Biochemist: The target is the bacterial CRISPR-associated endoribonuclease Cas2: MFIVVSYDIKEDNRRLKVFKTLKNFGQWVQFSVFECNLSKIDYLKMRARLEELIKPEEGDSIRFYFLCEIDIKKIERIGGTQPLPEEAIIL

The starting binder is an antibody Fv: VH: QITLKESGPTLVKPTQTLTLTCTVSGFSLTDDIVNWIRQPPGKALEWLGVIRIVGNKNYNAAFMSRLTITKDNSKNQVVLTMNNMDPVDTATYYCAREEFLYLSDYLDYWGQGTLVTVSS VL: DIQMTQSPSSLSASVGDRVTITCKASQDILELDAWYQQKPGKAPKLLIYDTDKRHTGVPDRFSGSGYGTDFTFTISSLQPEDIATYFCQQDYEDYVTFGQGTKLEIK

Predicted complex (target, then binder):
Amino acid sequence: MFIVVSYDIKEDNRRLKVFKTLKNFGQWVQFSVFECNLSKIDYLKMRARLEELIKPEEGDSIRFYFLCEIDIKKIERIGGTQPLPEEAIIL
Amino acid sequence: QITLKESGPTLVKPTQTLTLTCTVSGFSLTDDIVNWIRQPPGKALEWLGVIRIVGNKNYNAAFMSRLTITKDNSKNQVVLTMNNMDPVDTATYYCAREEFLYLSDYLDYWGQGTLVTVSS
Amino acid sequence: DIQMTQSPSSLSASVGDRVTITCKASQDILELDAWYQQKPGKAPKLLIYDTDKRHTGVPDRFSGSGYGTDFTFTISSLQPEDIATYFCQQDYEDYVTFGQGTKLEIK
């Protein structure tokens, strides 16, 4: 499953934890945006953990955009730094 | 009981490739994360890299050109490969668990470590 | 990258003393990820995580505090078995660094 995850987290420590969670599952492509390629089981692990972290009542939000293969081929990118291959994220 | 054990050669010649295997028990590599750390004799701990539950990796920039971490979930094994070894790479090498489900970036269980000496 | 500076590098204290070790980060890291104990010839052992939380089975005499750049590890009443080197750890933005360590000895 290819999933684009976008988040808006109000509190710095919660936002850092959401960021670190998503690094376990996908590639950081822009501020608050990850691209993930996951099995359903791994998606459910990621989603469950993110639901425990966020506080929607304080204005936190996360969006999951599921893309089929045709939609993935239509992704267009203008500007920004190209993300590194998921095989190795060099920091 | 959660355990990690490093295995591999204890003596490596300069320029050779080091391969270490971390064998884990008491948890699944589909559920938790394994890091590699080394400690030169009498010196501070040095993080090498991590392999995460879905197989994605992060490496210390100082080692990224010669470091590879892989895993086999069915064998409960995480493998460290480091090319072009030098005497300064002499250290005790550890693998350590990072628990995913509670989102703590700490290493709660460590292997006993294996001393790797790089010498002619 | 983020440097973690521990103070002091070594210290000696008597059984029953209050011992304090500090870590200073080169930038704001919000929380400190861990404090470890390493006894001679042994692997590190996790004591404190997320600045102030004790890991399972860690005695109450061990505690942590701080926020941002300045973090403190305290042993409220030093015991003979506490002879070790102590390390702090950060993992801000998923790049792990350790303090250089503090060697604790008992008089």

What does the site look like?

Structural biologist: It is largely helical and rich in basic residues. All structures and binding effects here are computed, not measured. Numbering runs sequentially along each chain, and I mark binder residues VH or VL, leaving the target's unmarked.

At the start, VH D105 and VL D33 form salt bridges with K20, VL D94 with K23, and VH D31 with K45. VH I53, VH V54 and VH F100 gather around F25, while VL L30 and VL Y92 cover L16. Each variant is compared with its parent, the best design so far.

Biochemist: What does VH F100Y do in CDR-H3?

Structural biologist: It ranks about the same, so the parent stays. Both rings lie against N24 and F25, but tyrosine loses the R49 contact and its hydroxyl gains no hydrogen bond to the target.

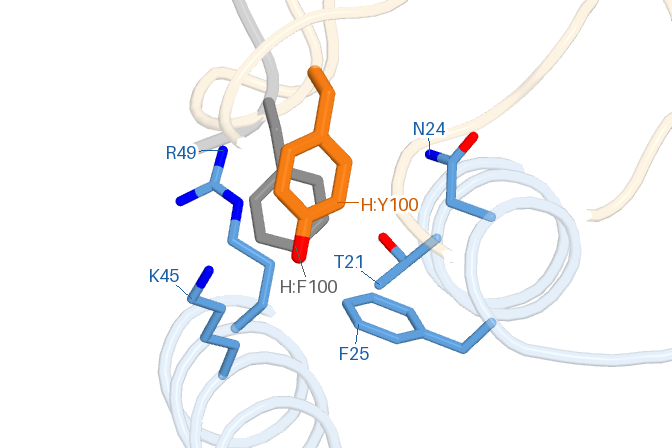
VH F100Y near N24, F25 and R49, with the old side chain gray, the new one orange and target residues blue. In every panel, a dashed line is a polar contact in that particular model; the discussion ignores those that don't recur across predictions.

Biochemist: And VL E31T in CDR-L1?

Structural biologist: It is computed to be neutral and is not kept. Either side chain only grazes N13, so there seems little to gain or lose.

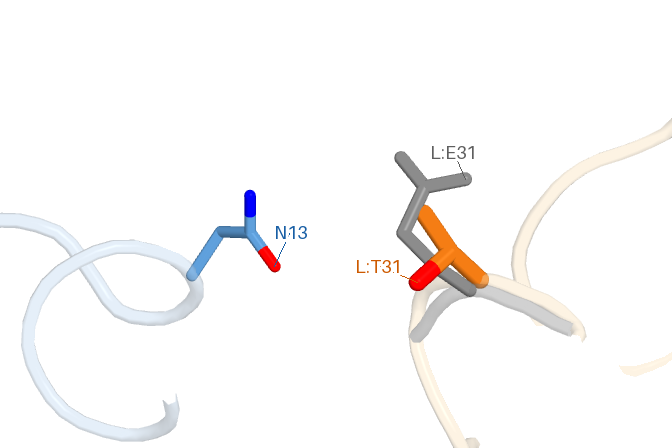
VL E31T beside target N13.

Biochemist: What about VL E93L in CDR-L3?

Structural biologist: That is expected to help, and it becomes the parent. Glutamate hardly reaches F19, whereas leucine settles against F19 and the target's L91 as the pose shifts. A nonpolar side chain probably suits this greasy patch better than a charge that prefers water.

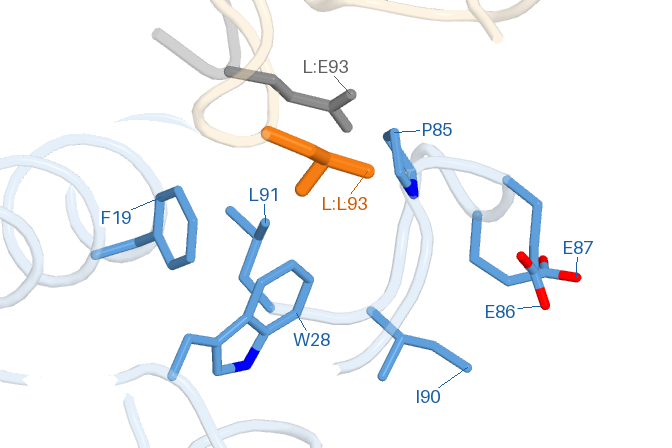
VL E93L with target F19, W28, P85 and L91.

Biochemist: Next door, VL Y92I?

Structural biologist: It ranks lower, so tyrosine stays. Isoleucine holds the L16 contact and adds I89, so the contacts alone don't explain the drop.

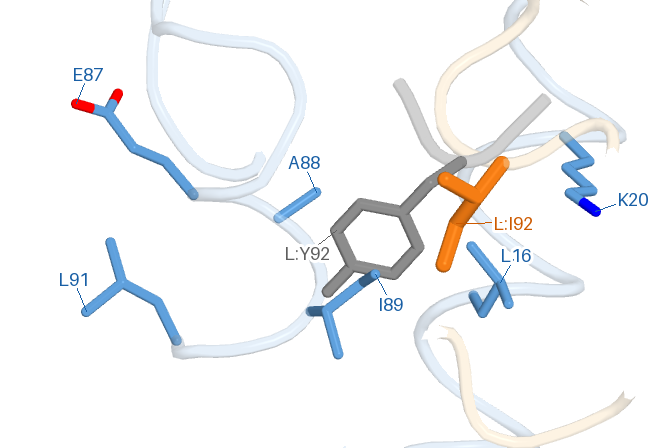
VL Y92I with target L16, A88 and I89.

Biochemist: How do VH I53L in CDR-H2, VH L103W in CDR-H3 and VL Y95W in CDR-L3 fare together?

Structural biologist: They rank level with the parent, and none is kept. Tryptophan at VH 103 rests on K17 and L53, where leucine only brushes K17. However, VH 53 trades its F25 packing for a faint touch on N24, and VL D94 comes away from K23 in the shifted pose. Neither residue at VL 95 engages the target steadily. Gains and losses may cancel.

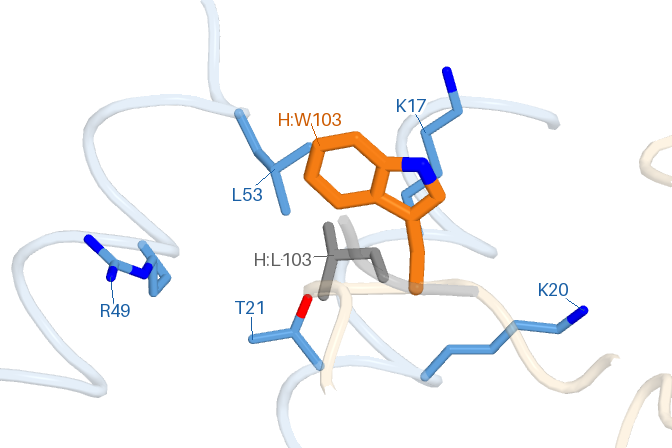
VH L103W among target K17, T21, R49 and L53.

Biochemist: What happens with VL Q27F in CDR-L1?

Structural biologist: The ranking hardly moves, and glutamine stays. Both side chains lie against E86. VL D1 gains a backbone hydrogen bond to E86 and VL L93 reaches A88, without evident benefit.

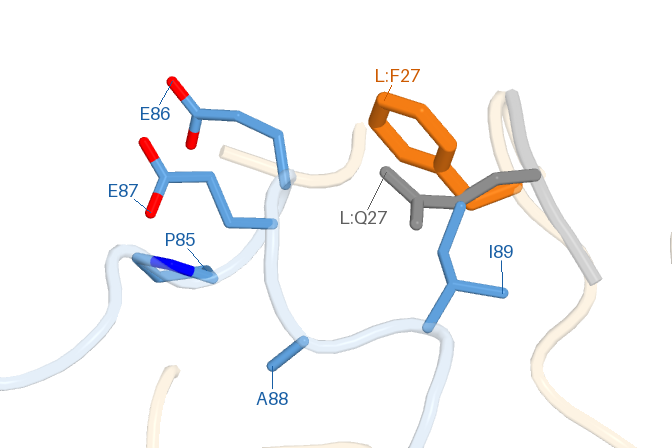
VL Q27F near target P85, E86 and A88.

Biochemist: And VL D94L, back in CDR-L3?

Structural biologist: This change is computed to be favorable and is carried forward. In the parent, aspartate leans on K23 but no longer makes its starting salt bridge. Leucine keeps that contact and adds F19 and W28, although VH I53 loses F25. Covering more of the aromatic patch is the likely benefit.

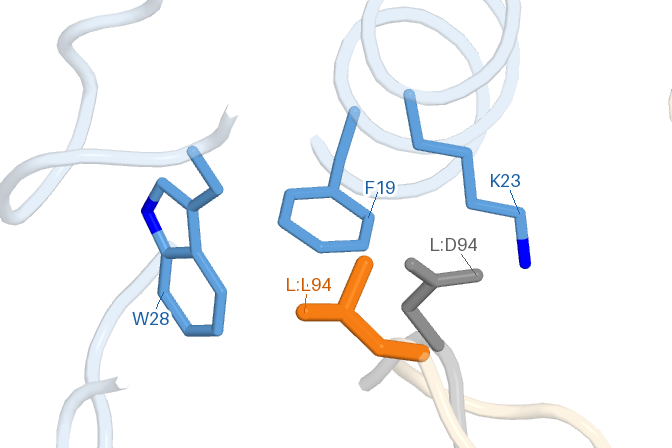
VL D94L with target F19, K23 and W28.

Biochemist: What about VH L101G in CDR-H3?

Structural biologist: It makes no clear difference, so the parent stands. This position's backbone hydrogen bond to R49 disappears, while neighboring VH Y102 meets R49 and hydrogen-bonds to E52, perhaps compensating.

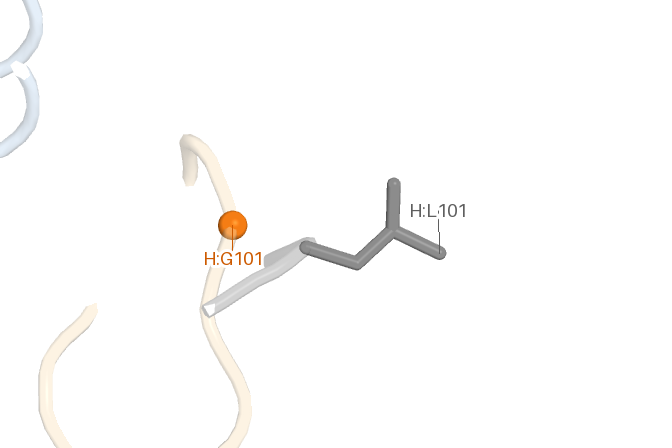
VH L101G, with no target residue close enough to draw.

Biochemist: And VH L103D in the same loop?

Structural biologist: It ranks alongside the parent and is not adopted. Leucine's contacts with T21 and L53 give way to one with K17, without a salt bridge. Elsewhere the effects are mixed: VH R52 gains a hydrogen bond to the K23 backbone, for example, while VH T30 loses its bond to K45.

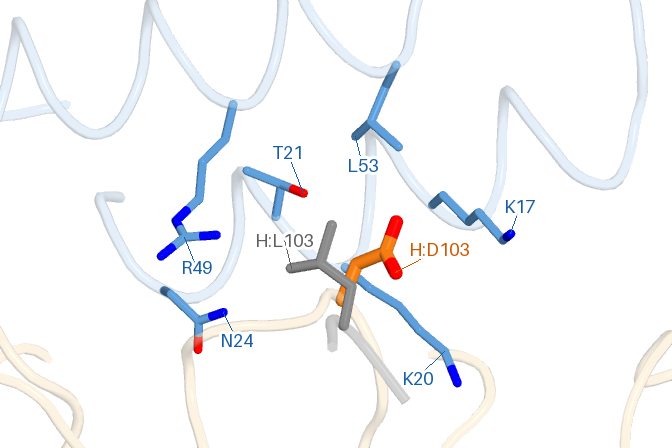
VH L103D among target K17, T21, R49 and L53.

Biochemist: Between those positions, VH Y102T?

Structural biologist: It is expected to be neutral, leaving the parent in place. Tyrosine only skims R49, and threonine has no lasting target contact. VH I53 regains F25.

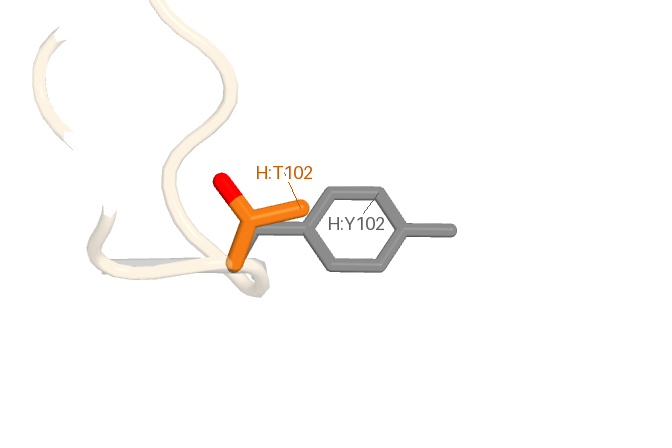
VH Y102T, with no target residue near enough to show.

Biochemist: What if VH L101G, VH Y102T and VH L103D are combined?

Structural biologist: Together they rank higher, and all three enter the parent. VH D103 now forms salt bridges with K17 and R49, and the backbones of VH G101 and VH T102 both hydrogen-bond to R49. VH I33 meets N24, while VH I53 regains F25 and bonds backbone to backbone with N24. VH F100 loses N24, and VL Y92 loses the target's L91.

Since each change is neutral alone, the gain belongs to the combination. Smaller neighbors may let the loop bring its aspartate within reach of both positive charges.

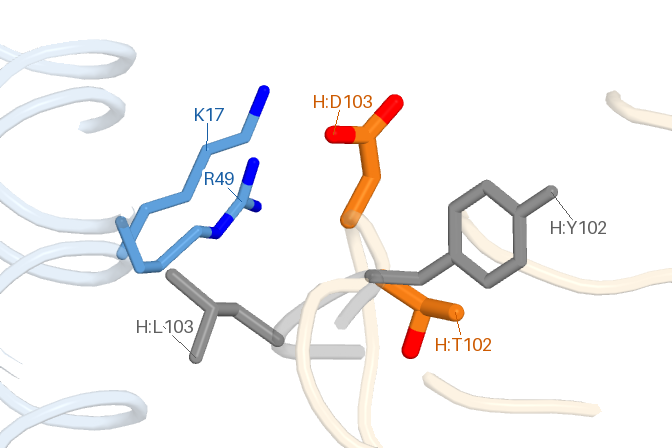
VH L103D and VH Y102T near target K17 and R49, with the old binder laid onto the new pose.

Biochemist: How does VL L93G do in CDR-L3?

Structural biologist: It is expected to hurt, so leucine stays. Glycine preserves the backbone hydrogen bond to K23 but has no side chain to cover F19, W28 and P85, which probably explains the cost. VH T30 and VH D31 also lose K45, and new contacts from the start of VL apparently cannot compensate.

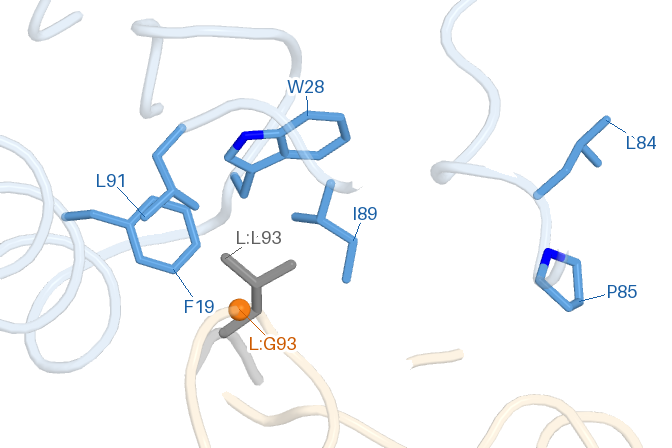
VL L93G with target F19, W28 and P85.

Biochemist: And VH I53V in CDR-H2?

Structural biologist: It ranks worse and is dropped. Isoleucine fits against N24 and F25 and shares a backbone hydrogen bond with N24. Valine, just one carbon smaller, holds no steady contact. The pose shifts and the CDR-H1 links to K45 go too, suggesting that isoleucine helps seat VH in this parent.

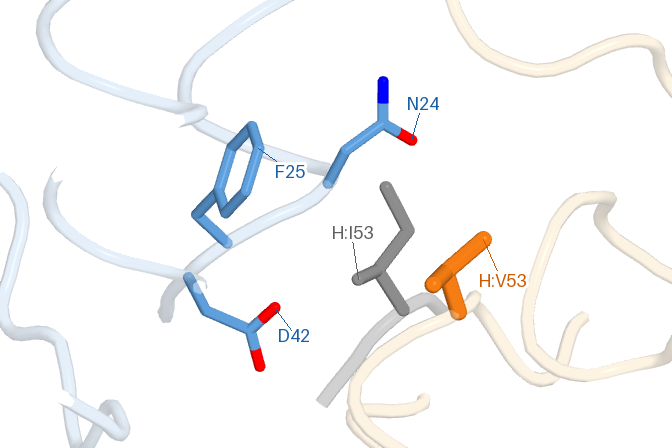
VH I53V near target N24, F25 and D42.

Biochemist: What about VH I53V with VH D105Q in CDR-H3 and VL L32D in CDR-L1?

Structural biologist: That variant ranks far lower, and the parent stays. VH V53 scarcely reaches N24. Glutamine at VH 105 hydrogen-bonds to K23 but gives up aspartate's salt bridges to K20 and K23. VL 32, previously without a steady contact, now pairs with K20, as does VL D91, yet the pose shifts and the K45 links are lost. The size of the drop can't be assigned to one change.

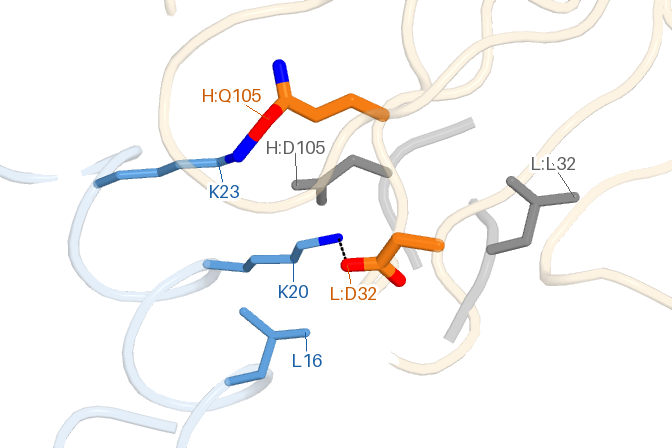
VH D105Q and VL L32D with target L16, K20 and K23.

Biochemist: And VH D105Q alone?

Structural biologist: It is computed to be unfavorable, so aspartate remains. Glutamine still touches K20 and hydrogen-bonds to K23, but a neutral amide cannot form salt bridges, so the charge probably matters. The backbone bonds from VH T30 to K45 and from VH I53 to N24 also vanish.

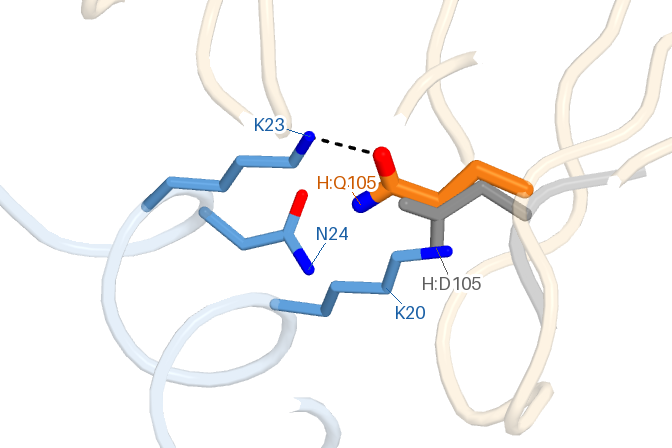
VH D105Q beside target K20, K23 and N24.

Biochemist: How about VH R52N in CDR-H2, with VL D91Y and VL Y95F in CDR-L3?

Structural biologist: The set is expected to hurt greatly and is not kept. Asparagine at VH 52 removes a positive charge near K23 and still hydrogen-bonds to the target, though VH N56 loses its bond to the K23 backbone. Tyrosine at VL 91 lies against K23 but forfeits the salt bridge to it and the backbone bond to K20. VL 95 still has no stable contact. Losing the acid is a plausible cause, but no variant isolates it.

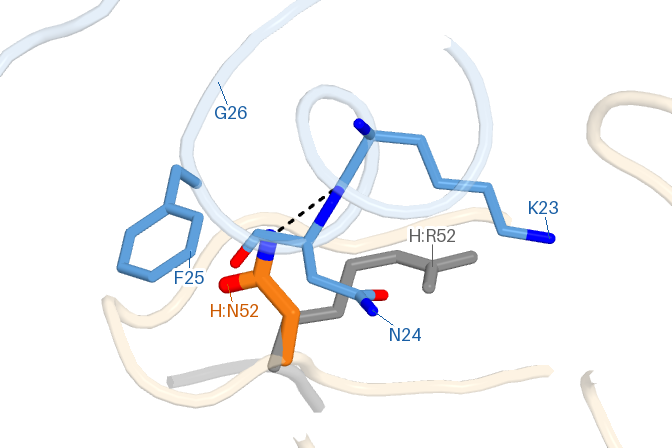
VH R52N with target K23, N24, F25 and G26.

Biochemist: What does VH D103W do in CDR-H3?

Structural biologist: It ranks worse, and aspartate stays. Tryptophan spreads over K17, R49 and L53 but sacrifices the salt bridges to K17 and R49, and the backbone bonds to K45 and N24 go as well. In this remodeled loop, charge pairing seems worth more than bulk.

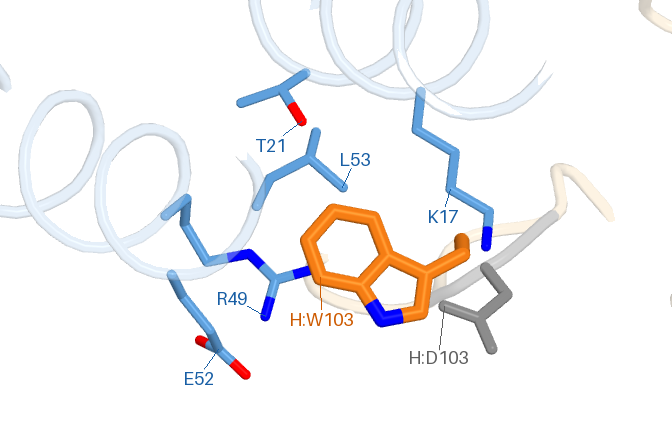
VH D103W among target K17, R49 and L53.

Biochemist: Which design is best overall?

Structural biologist: The one carrying VL E93L, VL D94L, VH L101G, VH Y102T and VH L103D. It ranks far better than the start, and its interface is predicted with confidence.

Its sequence is: VH: QITLKESGPTLVKPTQTLTLTCTVSGFSLTDDIVNWIRQPPGKALEWLGVIRIVGNKNYNAAFMSRLTITKDNSKNQVVLTMNNMDPVDTATYYCAREEFGTDSDYLDYWGQGTLVTVSS VL: DIQMTQSPSSLSASVGDRVTITCKASQDILELDAWYQQKPGKAPKLLIYDTDKRHTGVPDRFSGSGYGTDFTFTISSLQPEDIATYFCQQDYLLYVTFGQGTKLEIK

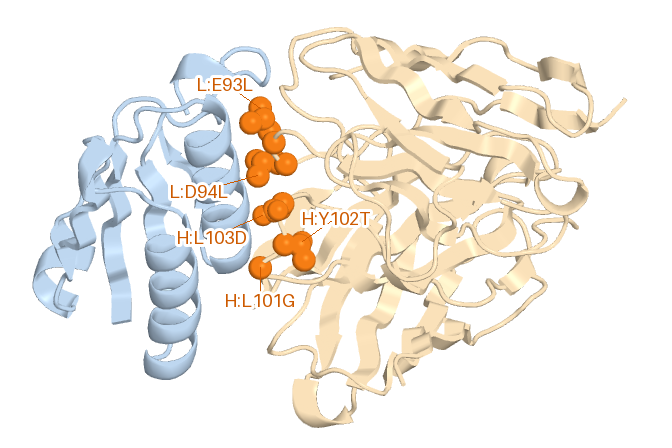
The whole final complex, with the target pale blue, the binder pale orange and side chains that differ from the start as orange spheres.

Biochemist: So what does this target want from a binder?

Structural biologist: The predictions favor nonpolar side chains, here leucines, at VL 93 and VL 94 over F19 and W28, with tyrosine at VL 92 beside L16. Around N24 and F25, they favor isoleucine at VH 53 and accept either phenylalanine or tyrosine at VH 100.

Facing the basic residues, they favor acids: VH D105 at K20 and K23, probably supported by VL D91, and VH D103 at K17 and R49 when accompanied by VH G101 and VH T102.

They argue against stripping the side chain from VL 93, shortening VH 53, putting isoleucine at VL 92, or exchanging those CDR-H3 aspartates for uncharged residues, even ones that still touch the target.